The starting design was a nanobody modelled against a putative restriction endonuclease domain-containing protein, with its CDR2, CDR3 and framework all touching the target.

Target: MSITKHVPISVDEYLAEELVSDVKHEYLGGYAYAMAGATNVHNRVAANLLGVLHAQLRGKPCEPFNSDTKVRIEQAAYPRFYYPDGMVVCDPNDPEETFQDRPVLIAEVISESTRRTDDGEKRSAYQTIPTLDVYLVLETESPCVTVHRRTSEGFEIELYEGIDAVIPLSTIEAEVPLQDLYERVQFAK

Starting nanobody: QVQLQESGGGLVQAGGSLRLSCAASGSTSSINANGWYRQAPGKLRELVAAISRDGKTEYADSVKGRFTISRDNAKNTVYLQMNSLKAEDTAVYYCNARVTLLLLRVGYWGQGTQVTVSS

Backbone model:
């Protein structure tokens, strides 16, 4: 008896099956991985970010998307699809498509207890996107945001700590006050 | 492991109907989605219809309104009802089942059944 060989899932198969799937899957070059559900605090931070960006971007060219929108990354070593917790796009894909190719901002919400050892691979993949200007990492256990901002020399890290901090997003004419981002979020004392 | 066996293919006149069946055996409780794919000579395999465990369905545009996927959980069998068949529907039809194994989505495939639509 031979071991059953895994047949890679093509991009077209992934996209078609994802439309009918009862859970979301991230896709990494032939492999699709089910995503776990998120906590209420995770979803509250994500919702707050979307609300702040939506209010500030009304009437402007760029628009925010929530975690139901896939980003497609073809510039990495193999094709990838993720569902970032937040995304801003200034040159959107056609409305009937189920993914975006050209985000200028991506945000991920994480917790210290679940910080993954391969966080660097996802970050590295996002940074291959030519349009990406800002990658935000939003903590759930403290009012802390790590910002990876594109410069002429590559991406540089900025750290914003405390409820009074404000993240500038000048290239999209916006800003994210941590007070608004963490509205209704309780932290351990 | 899951084993899949297709049946119900054959020769049919254009405008006619066929019903394909896909019987599953083995670890069938782990199946979270089923689908029908087809491959015509010289073409890539394409999705025809899919159904989730919860009954949500999706169809290729070329078959919407003509084909219906359904699942009988008691029999561990998935069906594809094909109506108003056209010559372009001629292909080998494969059923598949999707399972999640430690978060990884894995597929099991049947051996295929031929559908031939004559004018």
């Amino acid at each position: 008896m031979s071991i059953t060989k895994h047949v890679p899932i093509s991009v077209d198969e992934y996209l078609a099956e994802e439309l009918v799937s009862d859970v979301k899957h991230e896709y990494l070059g032939g492999y699709a991985y089910a995503m776990a559900g998120a906590t209420n605090v995770h979803n509250r931070v994500a919702a707050n970010l979307l609300g702040v960006l939506h209010a500030q971007l009304r009437g402007k060219p760029c628009e925010p998307f929530n975690s139901d929108t896939k980003v497609r990354i073809e510039q990495a070593a193999y094709p990838r699809f993720y569902y970032p917790d937040g995304m801003v796009v200034c040159d959107p894909n056609d409305p009937e498509e189920t993914f975006q190719d050209r985000p200028v901002l991506i945000a991920e919400v994480i917790s210290e207890s679940t910080r993954r050892t391969d966080d660097g691979e996802k970050r590295s993949a996002y940074q291959t996107i030519p349009t990406l200007d800002v990658y935000l990492v939003l903590e759930t256990e403290s009012p802390c945001v790590t910002v990876h901002r594109r410069t002429s020399e590559g991406f540089e890290i900025e750290l914003y700590e405390g409820i009074d901090a404000v993240i500038p997003l000048s290239t999209i004419e916006a800003e994210v006050p941590l007070q608004d981002l963490y509205e209704r979020v309780q932290f351990a004392k | 492991q899951v084993q899949l066996q297709e049946s119900g293919g054959g020769l049919v006149q254009a405008g006619g109907s066929l019903r394909l069946s896909c019987a599953a055996s083995g670890s069938t409780s782990s199946i979270n989605a089923n689908g029908w794919y087809r491959q015509a000579p010289g073409k890539l395999r394409e999705l025809v219809a899919a159904i989730s465990r919860d009954g949500k369905t999706e169809y290729a545009d070329s078959v919407k309104g003509r084909f219906t996927i359904s699942r009988d959980n008691a029999k561990n069998t998935v069906y594809l009802q094909m109506n108003s068949l056209k010559a372009e529907d001629t292909a080998v039809y494969y059923c598949n089942a999707r399972v999640t194994l430690l978060l990884l989505r894995v597929g099991y495939w049947g051996q295929g059944t031929q559908v031939t639509v004559s004018s």

Numbering is sequential along each chain, with no antibody scheme. All structures and binding outcomes here were computed, and none was measured.

The nanobody's framework residues Tyr37, Arg45 and Leu47 met a target helix carrying Glu13, Ala16 and Glu17. CDR2 lay over the target's Leu19 and Val20. CDR3 made backbone hydrogen bonds with a target strand at Ala32 and Ala34, while its Arg98 and Arg105 both paired with Glu17.

## Mutant 1: glycine 107 to arginine

This mutant was predicted to bind more tightly than the start. Gly107, in CDR3, had no steady contact, whereas arginine packed against the target's Ile9 and formed salt bridges with Glu13 and Glu17. Its long stem and charged tip seem well suited to a hydrophobic residue beside an acidic helix. Nearby, the nanobody's Arg98 lost contact with Ile9 and its Arg105 gained a salt bridge to Glu18. This became the working design.

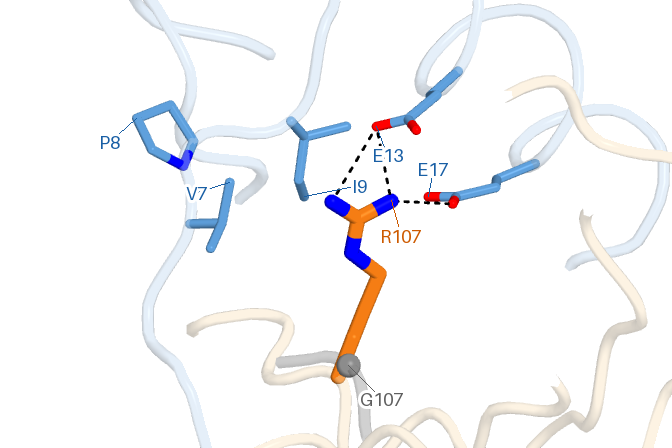
Glycine 107 to arginine near Ile9, Glu13 and Glu17, with the old side chain gray, the new one orange and target residues blue. Only one of the repeated predictions is pictured each time, with dashes for its possible hydrogen bonds; the description keeps to bonds found in a majority of the models.

## Mutant 2: arginine 107 to serine

Predicted affinity dropped sharply, and no reliable pose emerged. Serine is too short and uncharged to replace the salt bridges to the target's Glu13 and Glu17. That may be only part of the explanation, since the start had docked with glycine here. Arg107 stayed.

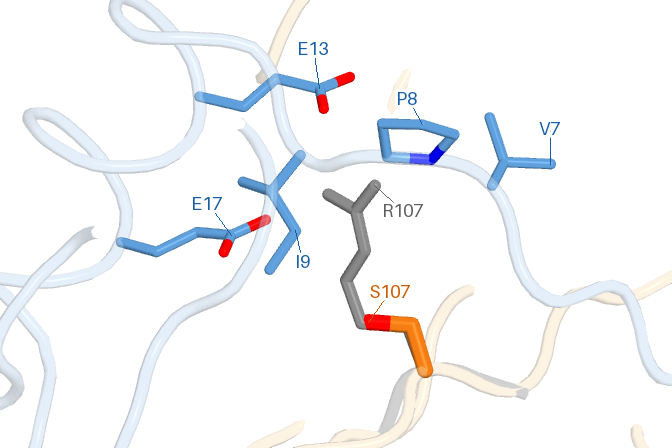
Arginine 107 to serine, overlaid on the earlier pose near target Ile9, Glu13 and Glu17.

## Mutant 3: arginine 105 to threonine

The modelled interaction lost much of its strength. Arg105 had packed against the target's Ile9, His25 and Ala32, hydrogen-bonded to His25 and paired with Glu17 and Glu18. The mutant could not be placed with confidence, probably because threonine lacks the reach and charge for those jobs. It was discarded.

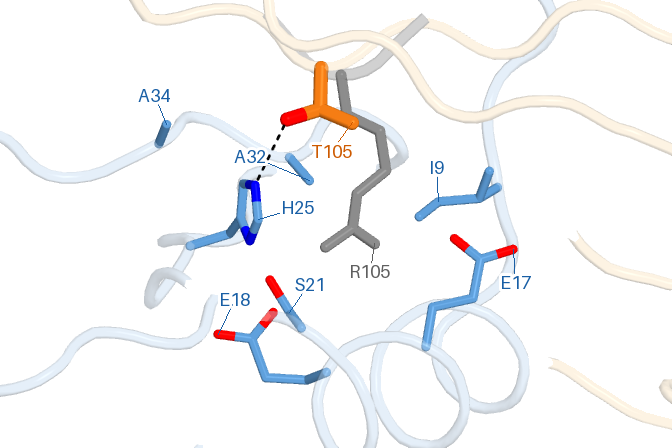
Arginine 105 to threonine near target Ile9, Glu17, Glu18 and His25.

## Mutant 4: serine 52 to tyrosine

According to the prediction, this made the nanobody far worse at holding the target. Ser52, in CDR2, had only grazed the target's Val20. Tyrosine gave no dependable pose, perhaps because there was no room for a ring, so serine remained.

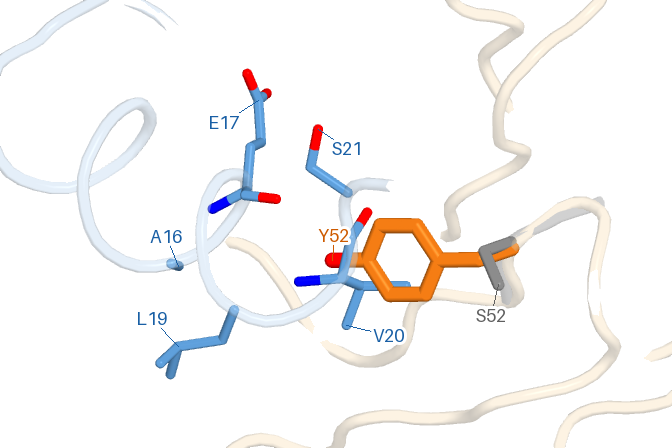
Serine 52 to tyrosine, overlaid on the earlier pose near target Leu19, Val20 and Ser21.

## Mutant 5: arginine 107 to leucine

With leucine introduced, binding was expected to weaken greatly, and the docking became uncertain. Leucine could in principle pack against the target's Ile9, but it offers nothing to Glu13 or Glu17. Hydrophobic bulk alone apparently fell short, and arginine was kept.

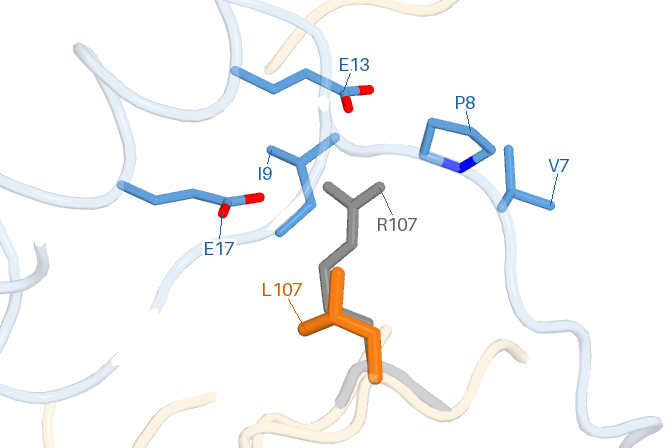
Arginine 107 to leucine, overlaid on the earlier pose near target Ile9, Glu13 and Glu17.

## Mutant 6: valine 99 to threonine, leucine 103 to arginine

The pair was predicted to bind more tightly than the working design. Position 99 made no steady contact before or after. Arg103 kept leucine's backbone hydrogen bond with the target's Ala34 and added a side-chain bond to that residue's backbone, which leucine cannot make. This plausibly helped, but neither mutation was tested alone. Both were carried forward.

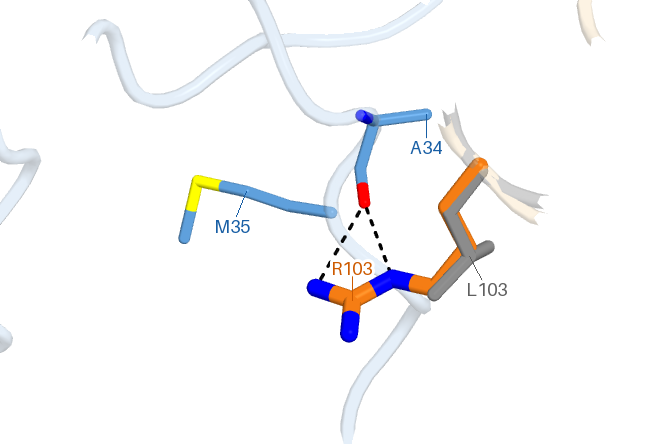
Leucine 103 to arginine near target Ala34 and Met35.

## Mutant 7: arginine 105 to leucine, arginine 107 to lysine

Computed affinity fell steeply. Leu105 kept the packing against the target's His25 and Ala32 and the backbone bond to Ala32, but lost Ile9, both salt bridges and the His25 hydrogen bond. Lys107 still paired with Glu13 and Glu17 but also lost Ile9. The combined losses probably outweighed a new salt bridge from the nanobody's Arg98 to Glu17. Neither mutation was kept.

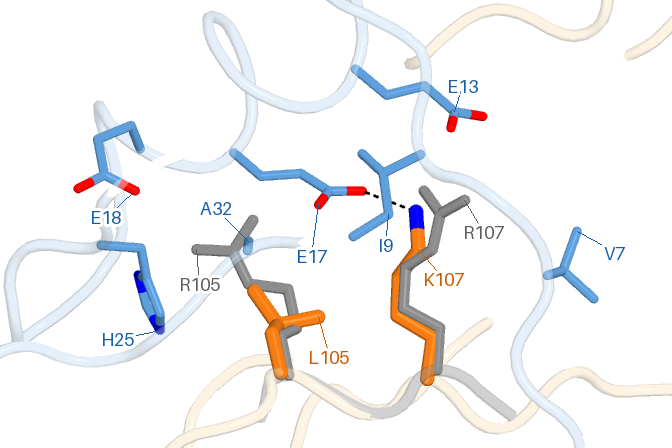
Arginine 105 to leucine and arginine 107 to lysine near target Ile9, Glu13, Glu17 and His25.

## Mutant 8: arginine 107 to tyrosine

The predicted interaction was far weaker than the working design's, with no settled pose. Tyrosine offers bulk and a hydrogen-bonding tip, but these apparently could not replace a positive charge beside the target's Glu13 and Glu17. Arginine stayed.

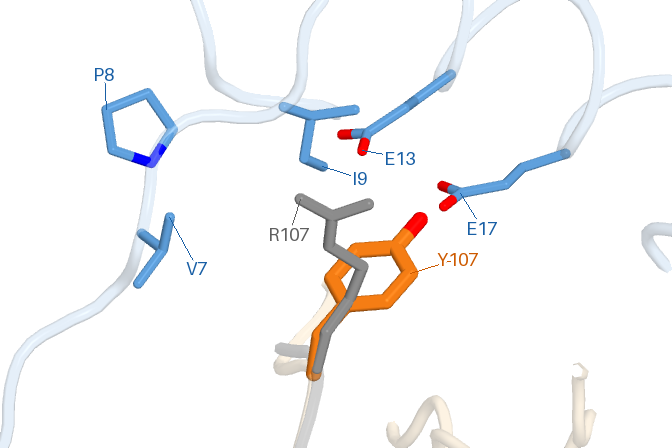
Arginine 107 to tyrosine, overlaid on the earlier pose near target Ile9, Glu13 and Glu17.

## Mutant 9: alanine 50 to glutamate, asparagine 96 to aspartate

The prediction had this mutant holding the target much less well. Ala50 had packed against the target's Val20, and Asn96 had brushed Glu17. No trustworthy pose came out. Burying a charge against valine or putting an acid beside glutamate could each be responsible, and both mutations were dropped.

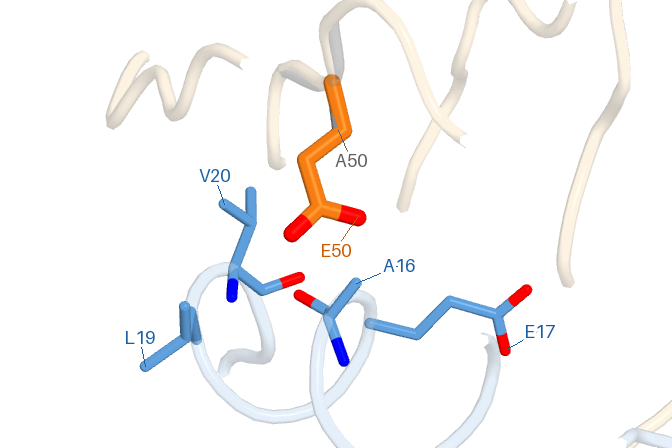
Alanine 50 to glutamate, overlaid on the earlier pose near target Glu17, Leu19 and Val20.

## Mutant 10: leucine 104 to histidine

With histidine here, binding was expected to weaken substantially. Leu104 had rested against the target's Tyr31 and Tyr33, and the mutant had no convincing placement. A polar imidazole probably suits that aromatic surface less well, so leucine remained.

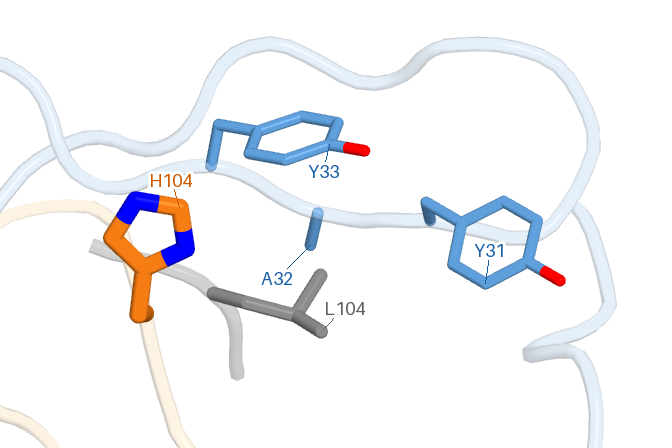
Leucine 104 to histidine, overlaid on the earlier pose near target Tyr31 and Tyr33.

## Mutant 11: aspartate 54 to serine

This mutant was predicted to be a tighter binder. Asp54 had sat near the target's Asp22 in the starting design and had no steady contact in the working one. Serine hydrogen-bonded to Asp22 through both backbone and side chain. The nanobody's Ser52 also gained a bond to Asp22 and packed against Val20, while its Lys56 switched from the backbone of Leu19 to that of Ser21. Removing the negative charge probably let CDR2 settle against this acidic loop. Ser54 joined the working design.

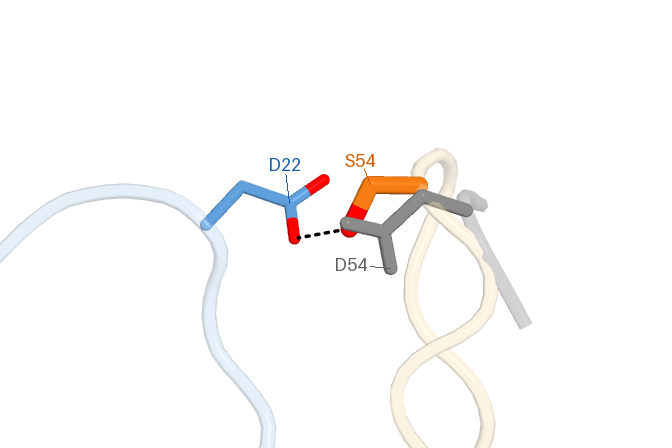
Aspartate 54 to serine near target Asp22.

## Mutant 12: arginine 53 to proline, arginine 107 to leucine

Modelled affinity went down a long way, and the pose was unreliable. Arg53 had only skimmed the target's Asp22, whereas Arg107 had held Ile9, Glu13 and Glu17. Leu107 had already fared badly alone, so little can be concluded about the proline. Both were discarded.

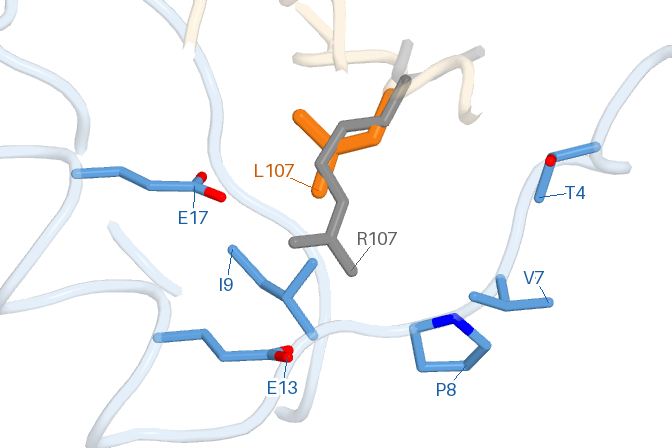
Arginine 107 to leucine near target Ile9, Glu13 and Glu17.

## Mutant 13: arginine 105 to lysine

The predicted interaction kept about the same strength. Lysine preserved the packing against the target's Ile9, His25 and Ala32, the backbone bond to Ala32 and the Glu17 salt bridge. It lost the Glu18 salt bridge and His25 hydrogen bond, suggesting that these mattered less than having a long, positive side chain. The working design kept arginine.

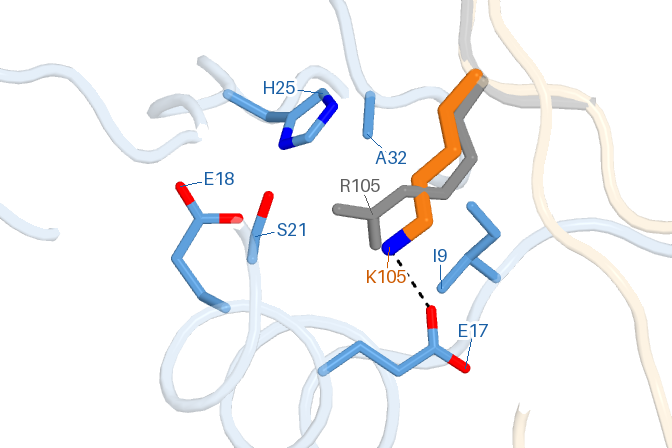
Arginine 105 to lysine near target Ile9, Glu17, Glu18 and His25.

## Mutant 14: arginine 53 to leucine

By the prediction, the nanobody held the target about as well as before. Arginine had made only marginal contact with the target's Asp22, and leucine bonded to it through the backbone. The side chain here seemed to contribute little, even with an acid nearby. The mutation was not adopted.

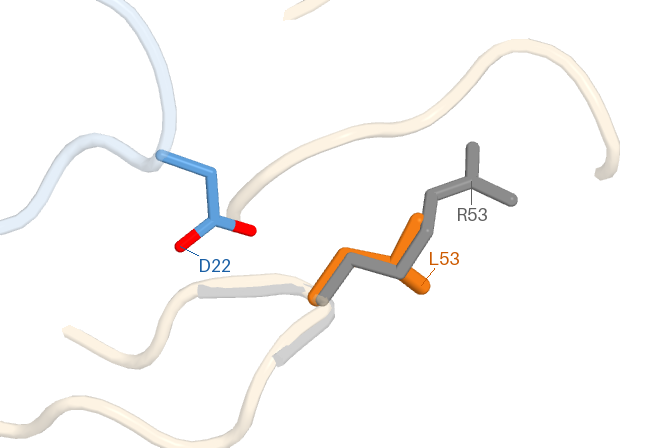
Arginine 53 to leucine near target Asp22.

## Mutant 15: valine 106 to serine, arginine 107 to lysine

Binding was expected to weaken markedly with this pair, which gave no confident placement. Val106 had no steady contact to lose. Lysine retained the charge at 107 but might have missed the target's Ile9, as in mutant 7. It was never tested alone, and serine could have disturbed the loop, so the cause is unclear. Neither was kept.

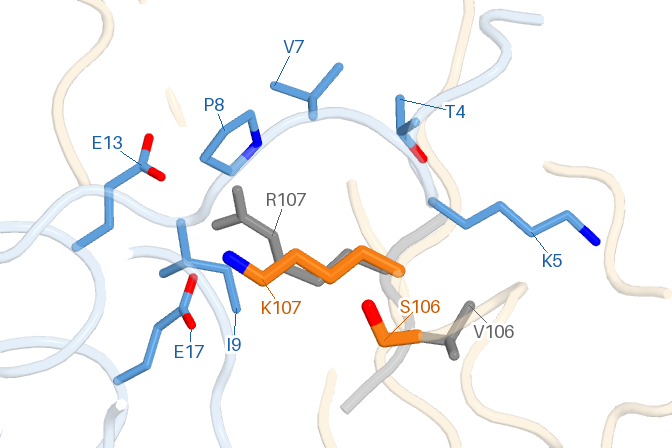
Valine 106 to serine and arginine 107 to lysine, overlaid on the earlier pose near target Ile9, Glu13 and Glu17.

## Mutant 16: alanine 50 to lysine, arginine 107 to glutamine

This mutant was predicted to bind far more loosely, with no well-defined pose. Lysine put a long, charged chain where alanine had met the target's Val20, and neutral glutamine could not form salt bridges with Glu13 or Glu17. Either could explain the result, and both were dropped.

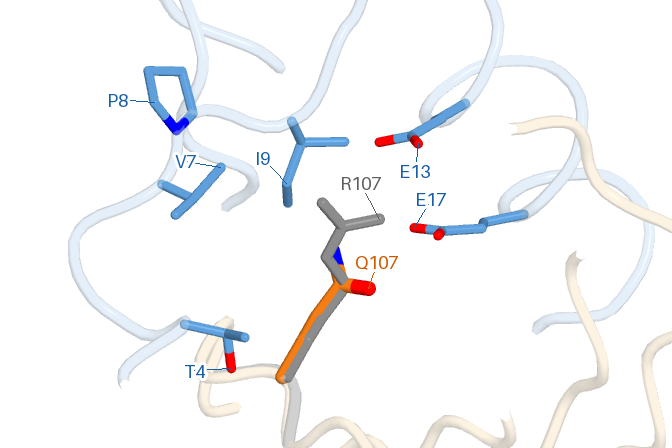
Arginine 107 to glutamine, overlaid on the earlier pose near target Ile9, Glu13 and Glu17.

## Mutant 17: serine 52 to tyrosine

Predicted affinity fell heavily, as it had in mutant 4. By now Ser52 packed against the target's Val20 and hydrogen-bonded to Asp22. Tyrosine again left the docking uncertain, consistent with a position too cramped for a ring. Serine stayed.

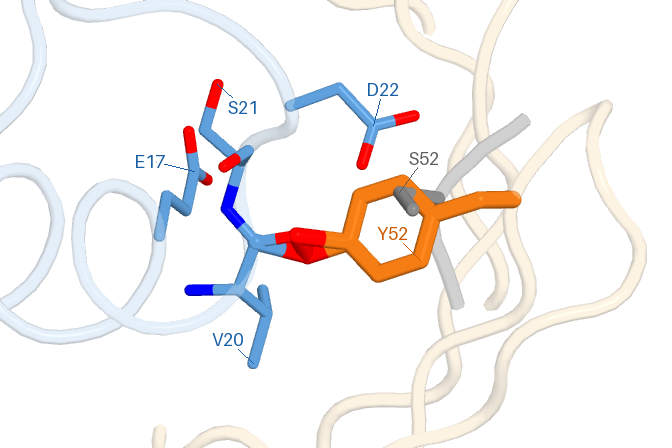
Serine 52 to tyrosine near target Val20, Ser21 and Asp22.

## What this target wants

The best design was mutant 11, which carried Ser54, Thr99, Arg103 and Arg107. It had a confidently modelled interface and was predicted to bind far better than the start.

Final nanobody: QVQLQESGGGLVQAGGSLRLSCAASGSTSSINANGWYRQAPGKLRELVAAISRSGKTEYADSVKGRFTISRDNAKNTVYLQMNSLKAEDTAVYYCNARTTLLRLRVRYWGQGTQVTVSS

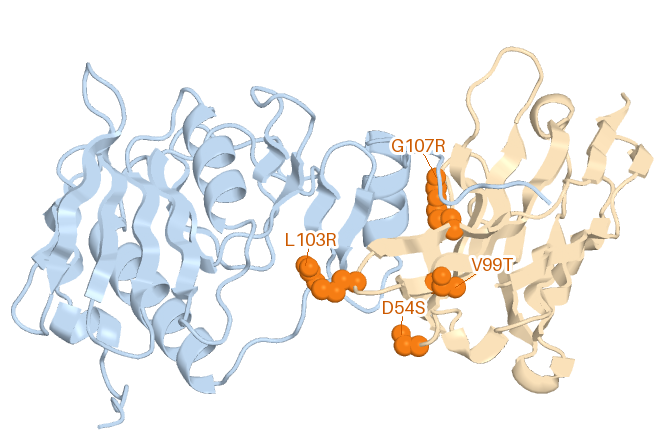
The final complex, with the target pale blue, the nanobody pale orange and side chains that differ from the start as orange spheres.

The predictions favor long, positive side chains that pack against the target's Ile9 while reaching its acidic helix. That means arginine at nanobody position 107, facing Glu13 and Glu17, and arginine or lysine at 105. Along the target strand, they favor Leu104 against Tyr31 and Tyr33, with backbone bonds from 103 and 105. Arg103 added a hydrogen bond, but it was only tested alongside Thr99 and ended up near the target's like-charged Arg116.

In CDR2, they favor small, neutral residues, with serines at 52 and 54 bonding to the target's Asp22. Ala50 suited Val20, although it was only replaced in double mutants, and position 53 tolerated leucine. The framework contacts persisted but were never mutated.

The predictions argue against neutral residues at 105 or 107, histidine at 104, a bulky ring at 52 and an acid at 54 facing the target's Asp22.